Student: The target is the Carrier domain-containing protein from Candidatus Kaiserbacteria.

Target sequence: MKKTIQQKVLDIIRDLSRSEKKLDDHTLLSVKYLDEGIIDSFTLVEMIATLEQRFGIKFSAGELTSQTFRTLAGVITIVEKNLAEQKK

Starting nanobody, numbered sequentially along the chain: QVQLQESGGGLVQAGGSLRLSCAASGTTIDRYHVGWYRQAPGKERELVAGIRNDRIRKYADSVKSRFTISRDNAKNTVYLQMNSLKPEDTAVYYCAALLTEPDFAFYWGQGTQVTVSS

Modelled complex:
Amino acid sequence: MKKTIQQKVLDIIRDLSRSEKKLDDHTLLSVKYLDEGIIDSFTLVEMIATLEQRFGIKFSAGELTSQTFRTLAGVITIVEKNLAEQKK
Amino acid sequence: QVQLQESGGGLVQAGGSLRLSCAASGTTIDRYHVGWYRQAPGKERELVAGIRNDRIRKYADSVKSRFTISRDNAKNTVYLQMNSLKPEDTAVYYCAALLTEPDFAFYWGQGTQVTVSS
């Protein structure tokens, strides 16, 4: 069975964060991950690179600077949009 | 237009040293969070070392005590001193610069190959 895009993204973040906090999926999706210290700026760069590689996508500058990109739910929405555009 | 250019890679014997440079043009790098990342064949790009504009440094556990990141703002350059190199350090090394305020800006370099032979 294929993992959902959401589950893949959550797995990536849990691996990168090294946080001992065990946030549930709903909370982790909704918080602003830099503000809450889930990941730092160096790890954000790592996250971007990992997402682009694993999904075969390229985030635009507009996407990276958007408020949508500041939560994992927003990141997932942007990944889904990019993947949908590739199928056209 | 901002560009980052890595240099200093090459072939080196295990136990040897290399110094990588990340020279920036088109902006002053002093306000950026700058990191070195590496990607071995078949692997994902991983953080090696980072330096913030307030001089906070971060290292991956695998390179701690062997690698040193530094910044020379007069030369607009970030360095990675790599000592006690191991074959496991073989990878393409990339620098990346991130500015989070006032606006988001993010750039990669083109990469420099480091090969450590046993």

Tutor: All the structures and binding outcomes here are computational predictions, not measurements.

Student: The first trial is Leu98Tyr in the binder's CDR3, where leucine rests against target Ser41 and Val45. How would you characterise the outcome?

Tutor: Predicted binding is impaired, so the starting design remains the reference, our best so far. Tyrosine keeps both contacts and hydrogen-bonds to the Ser41 backbone, but binder His33 loses Ser41 and binder Lys58 loses target Thr43. The larger ring may displace its neighbours.

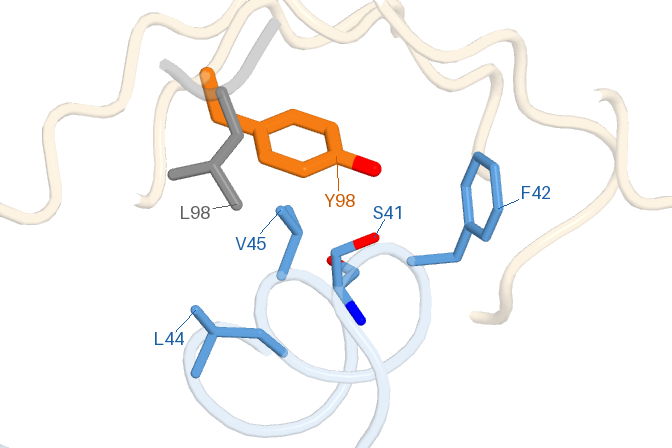
Leu98Tyr near target Ser41, Phe42, Leu44 and Val45, with the old side chain gray, the new one orange and target residues blue. In every panel, a dashed line is a polar contact in that particular model; the text counts only contacts that most of the models share.

Student: Gly50 in CDR2 only grazes target Phe42. Does Gly50Arg tighten or loosen the modelled complex?

Tutor: It loosens it greatly, leaving no reliable pose. There may be too little room beside Phe42 for a long, charged side chain.

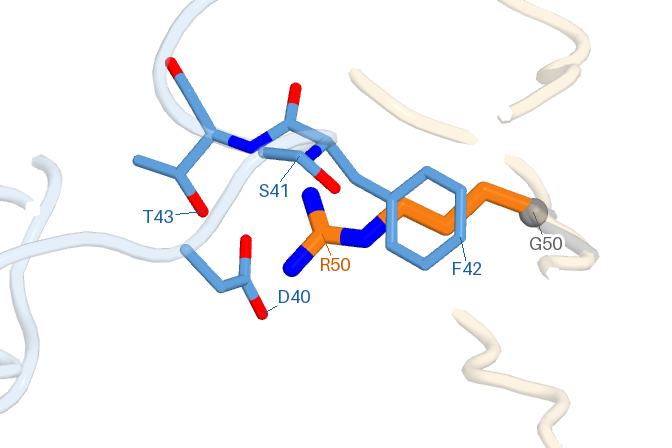
Gly50Arg laid onto the reference pose, near target Asp40, Ser41, Phe42 and Thr43.

Student: Lys58 in CDR2 forms a salt bridge with target Asp40, hydrogen-bonds to Thr43 and lies against Phe42. How does binding shift with Lys58Tyr?

Tutor: The prediction shifts downward. Tyrosine keeps Phe42 and hydrogen-bonds to target Arg18, which apparently cannot make up for losing Asp40 and Thr43.

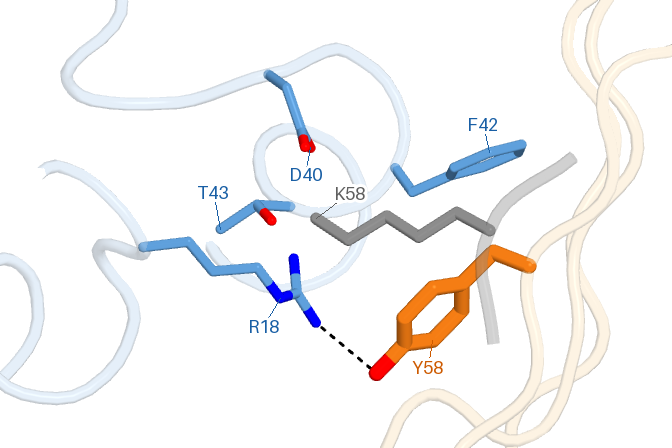
Lys58Tyr near target Arg18, Asp40, Phe42 and Thr43.

Student: Could Lys58Phe with Phe106Arg give a tighter hold? Phe106, in CDR3, sits against target Val45.

Tutor: No, the predicted hold is far looser, with no trustworthy pose. Removing the salt bridge and putting a charge against valine could both hurt, but their effects cannot be separated.

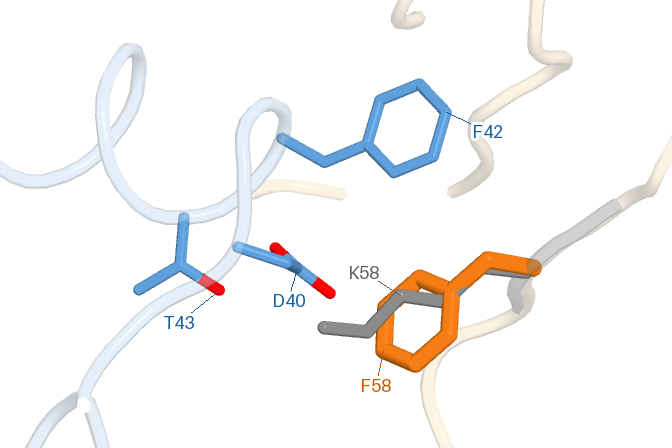
Lys58Phe laid onto the reference pose, near target Asp40, Phe42 and Thr43.

Student: Characterise Gly50Leu, Ile51Thr and Phe106Ile together. Like Gly50, Ile51 just brushes target Phe42, while Phe106 meets Val45.

Tutor: Predicted binding is severely impaired, and the pose is uncertain. Crowding at position 50 is plausible, though any of the replacements could contribute.

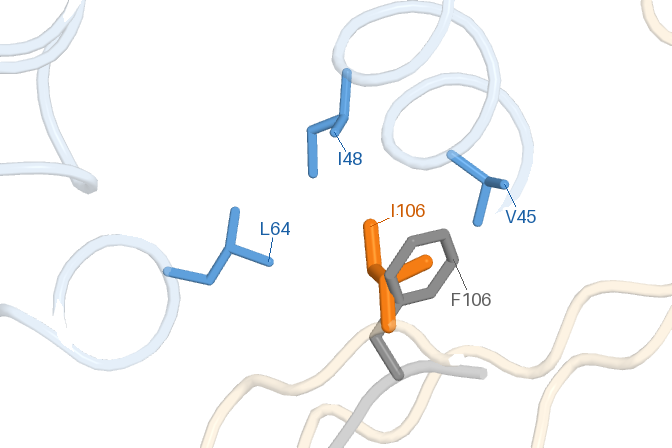
Phe106Ile near target Val45, Ile48 and Leu64.

Student: Does Gly50Lys alone, at that same spot beside target Phe42, tighten or loosen the complex?

Tutor: It loosens the modelled complex, though less than arginine does. Lysine forms a salt bridge with target Glu46 and hydrogen-bonds to the Phe42 backbone. However, binder Tyr37 loses its own bond to that backbone, and binder Leu47 loses Phe42 and Glu46. The new contacts seem to come at the framework's expense.

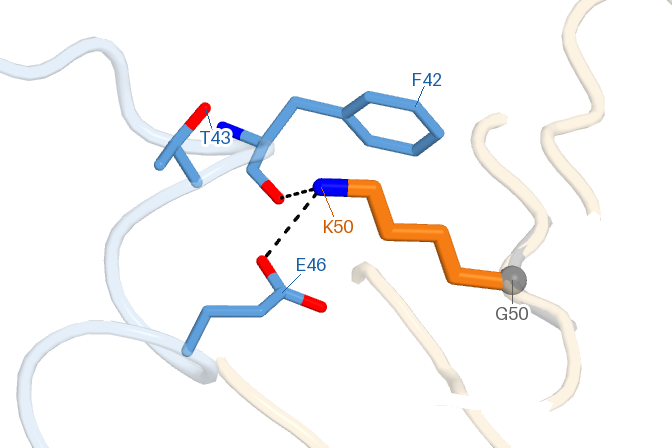
Gly50Lys near target Phe42, Thr43 and Glu46, with the old binder laid onto the new pose.

Student: Phe104 in CDR3 contacts target Leu44, Leu64, Thr65 and Arg70. Which way does Phe104Ile shift binding?

Tutor: Upward in the prediction, making this the new reference. Isoleucine keeps only the leucines. Binder Thr100 gains target Leu34 and Ser41, and binder Tyr37 gains Glu46, while His33 lets go of Ser41. The benefit may come from the loop settling differently.

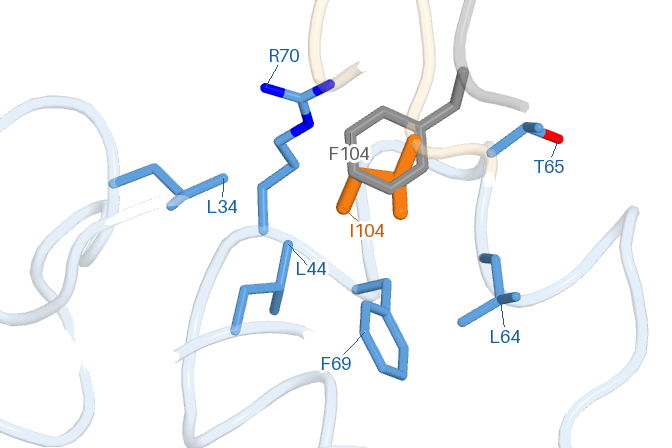
Phe104Ile near target Leu34, Leu44, Leu64, Thr65, Phe69 and Arg70.

Student: Could Gly35Ala with Leu98Ile tighten the hold? Gly35, in CDR1, hardly reaches target Phe42, and Leu98 touches Ser41 and Val45.

Tutor: Yes, a tighter hold is predicted, and both are carried forward. Ala35 now meets Phe42, and Ile98 trades Ser41 for Phe42 while keeping Val45. These modest nonpolar changes probably fit the ring more snugly, though neither can be credited alone.

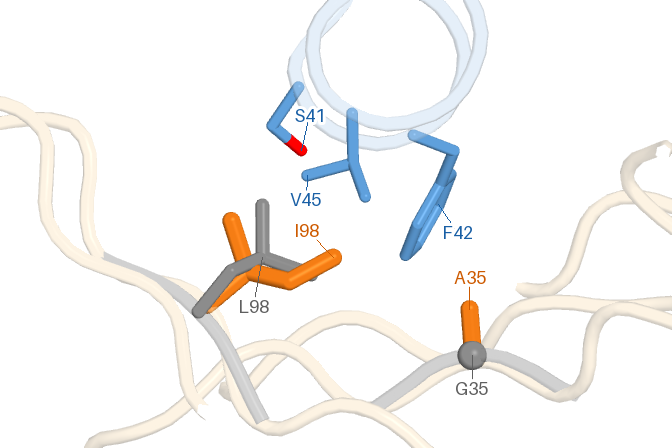
Leu98Ile and Gly35Ala near target Ser41, Phe42 and Val45.

Student: What is the outcome of Gly50Ala, Ile51Thr and Asp103Ile? The first two positions skim target Phe42, and Asp103 in CDR3 touches Thr65.

Tutor: Predicted binding is greatly impaired, with no dependable pose. Position 50 may not accept even a methyl group, but the other replacements could be responsible.

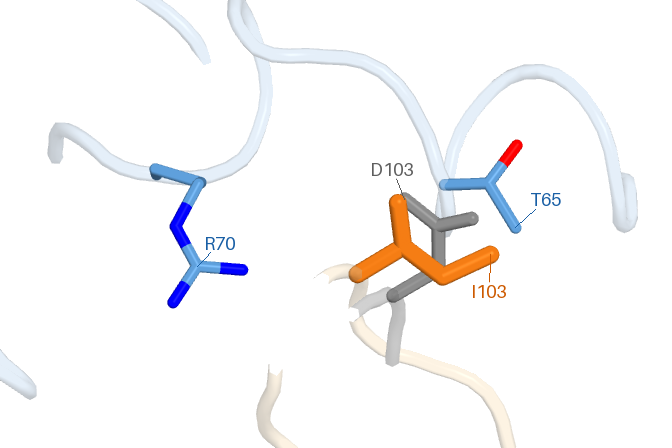
Asp103Ile near target Thr65 and Arg70.

Student: Do Gly50Phe, Pro102Glu and Phe106Ala tighten or loosen it? Gly50 borders target Phe42, Pro102's backbone hydrogen-bonds to Arg70, and Phe106 now covers Val45, Ile48 and Leu64.

Tutor: They loosen the modelled complex sharply, and no convincing pose emerges. Added bulk at 50 and lost hydrophobic cover at 106 are both plausible causes.

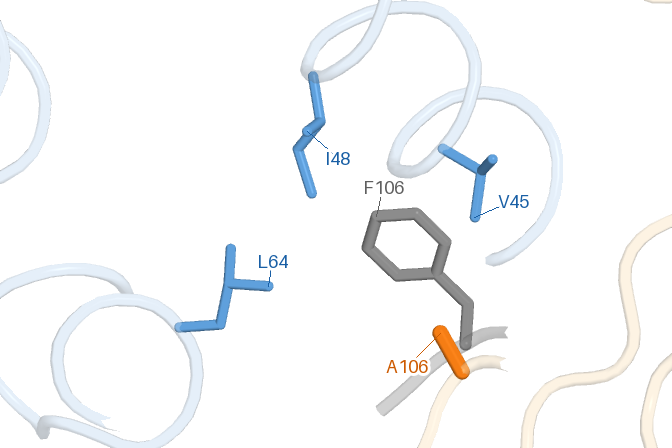
Phe106Ala laid onto the reference pose, near target Val45, Ile48 and Leu64.

Student: How does binding shift with Thr100Val, Pro102Ile and Asp103Glu in CDR3? Thr100 touches target Leu34 and Ser41, the backbones of Thr100 and Pro102 bond to Arg70, and Asp103 meets Thr65.

Tutor: Predicted binding shifts upward, and all three join the reference. The new side chains make little contact, so they don't explain it directly. Binder Glu101 loses a salt bridge with target Arg70 but also escapes the like charge of target Asp35, which may help. Binder Lys43 gains a backbone hydrogen bond to target Gln53, and Ile98 picks up Ser41.

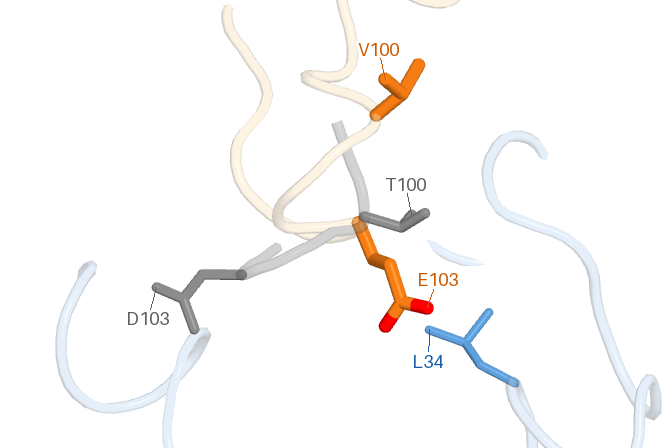
Thr100Val and Asp103Glu near target Leu34, with the old binder laid onto the new pose.

Student: Ala105 in CDR3 has no lasting contact with the target. Could Ala105Tyr give a tighter hold?

Tutor: No, the predicted hold stays similar, so alanine remains. Tyrosine reaches target Thr65, and binder Ile102 gains a backbone bond to Arg70, but binder Ile104 loses Leu64. These changes may cancel out.

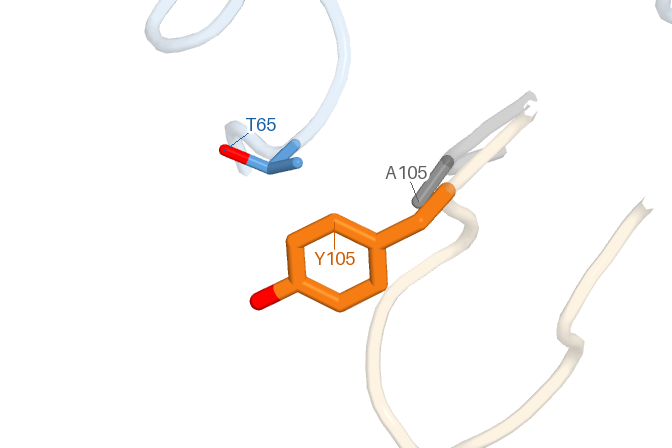
Ala105Tyr near target Thr65.

Student: Characterise Arg52Tyr with Phe106Ile. Arg52 in CDR2 lies against target Phe42, and Phe106 against Val45 and Ile48.

Tutor: Predicted binding is impaired. Tyr52 keeps Phe42 and adds a hydrogen bond to target Asp40, while Ile106 keeps Val45 but loses Ile48. Reduced hydrophobic cover may be the cost, though removing a positive charge near Asp40 could also matter.

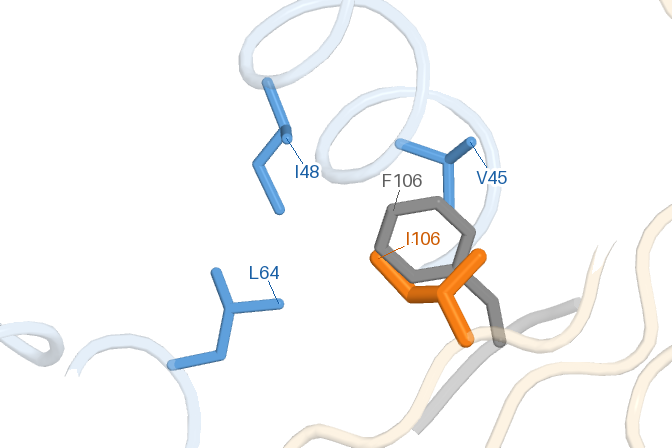
Phe106Ile near target Val45, Ile48 and Leu64.

Student: Ile104 touches target Leu44 and Leu64. Does Ile104Phe, restoring the original residue, tighten or loosen the complex?

Tutor: It tightens the modelled complex and becomes the reference. The ring gives up Leu64 but nestles among target Tyr33, Leu34, Leu44, Thr65, Phe69 and Arg70, reaching aromatic residues it missed at the start. Binder Asp61 also gains a salt bridge with target Arg18. Isoleucine was favoured earlier, so the intervening replacements probably let the ring sit differently.

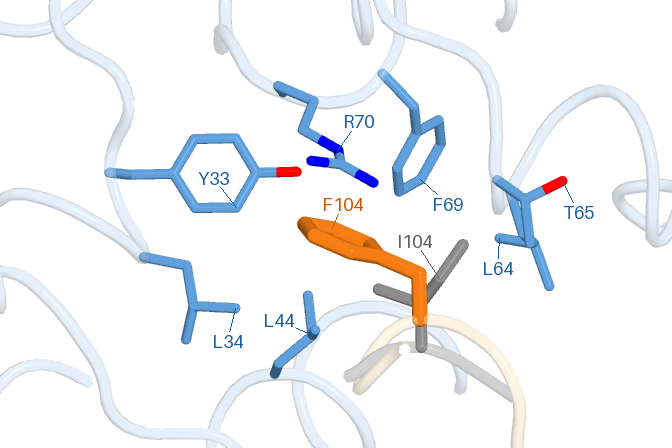
Ile104Phe near target Tyr33, Leu34, Leu44, Leu64, Thr65, Phe69 and Arg70.

Student: Ile102 makes only glancing contact with target Thr65. How does binding shift, if at all, with Ile102Thr?

Tutor: It doesn't shift appreciably in the prediction, and isoleucine stays. Threonine merely brushes target Arg70, so neither side chain seems to contribute much.

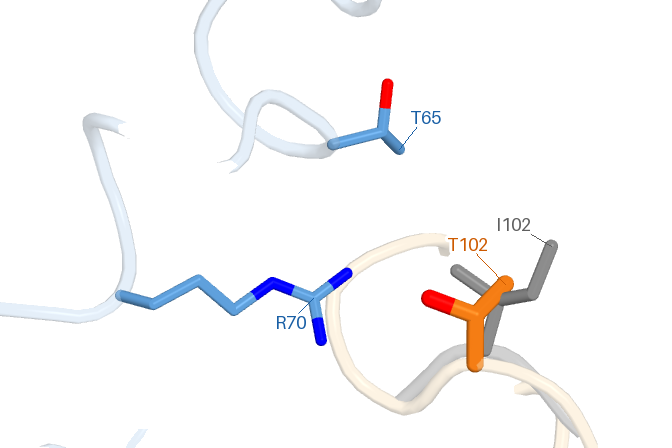
Ile102Thr near target Thr65 and Arg70.

Student: Ile98 rests on target Ser41, Phe42 and Val45. Could Ile98Glu tighten the hold?

Tutor: No, a looser hold is predicted. Glutamate hydrogen-bonds to Ser41 but abandons Phe42 and Val45, and binder Glu103 ends up near the like charge of target Asp35. As with tyrosine here, a hydrogen bond seems a poor exchange for a compact nonpolar fit.

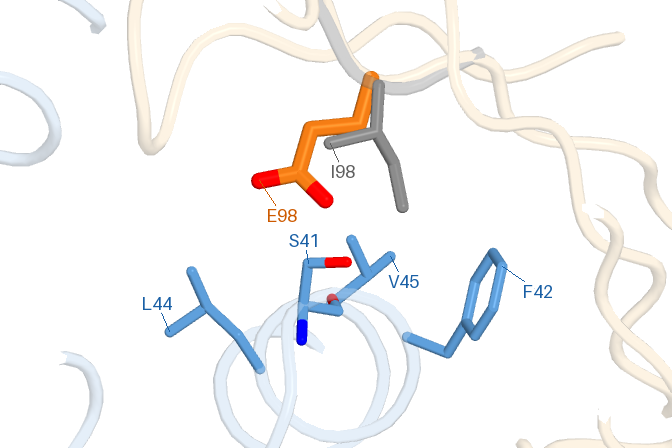
Ile98Glu near target Ser41, Phe42, Leu44 and Val45.

Student: What is the outcome of Phe106Tyr, where the ring covers target Val45, Ile48 and Leu64?

Tutor: Predicted binding is essentially unchanged, so phenylalanine stays. Tyrosine covers the same residues, suggesting that the ring does the work and the hydroxyl is tolerated.

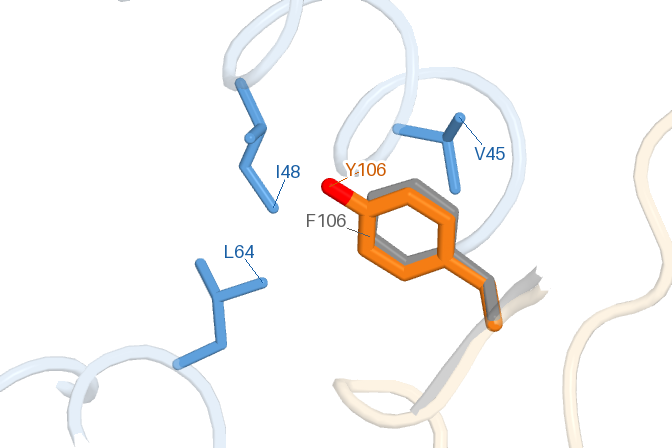
Phe106Tyr near target Val45, Ile48 and Leu64.

Student: Which design is best overall?

Tutor: The one carrying Gly35Ala, Leu98Ile, Thr100Val, Pro102Ile and Asp103Glu, with Phe104 restored. It is predicted to bind far better than the start, with a confidently modelled interface.

Its sequence is: QVQLQESGGGLVQAGGSLRLSCAASGTTIDRYHVAWYRQAPGKERELVAGIRNDRIRKYADSVKSRFTISRDNAKNTVYLQMNSLKPEDTAVYYCAAILVEIEFAFYWGQGTQVTVSS

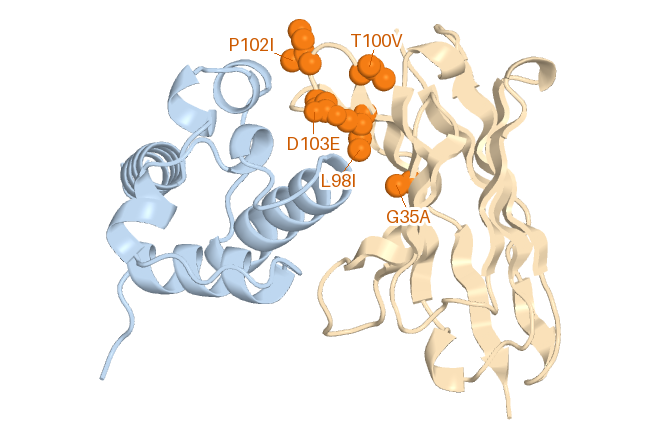
The whole final complex, with the target pale blue, the binder pale orange and side chains that differ from the start as orange spheres.

Student: What does this target want from a binder?

Tutor: The predictions favour a close, largely nonpolar fit around target Phe42 and Val45. Binder Ala35 and Ile98 supply compact side chains there, supported by His33, Tyr37, Leu47, Arg52 and Trp108. They also favour an aromatic ring at binder position 106, over target Val45, Ile48 and Leu64. In the final loop, phenylalanine suits position 104, against target Tyr33, Leu34, Leu44 and Phe69, although that preference depends on its neighbours.

Around this core, the predictions favour keeping binder Lys58 paired with target Asp40. The best model also pairs binder Asp61 with target Arg18 and binder Glu44 with target Arg54, though no trial replaces either. Binder positions 102 and 105 look more tolerant.

The predictions argue against replacing binder Gly50, since every variant doing so fares worse, although only arginine and lysine are tried alone. They also discourage bulky or acidic residues at 98 and, more tentatively, losing the ring at 106 or placing acidic side chains near target Asp35.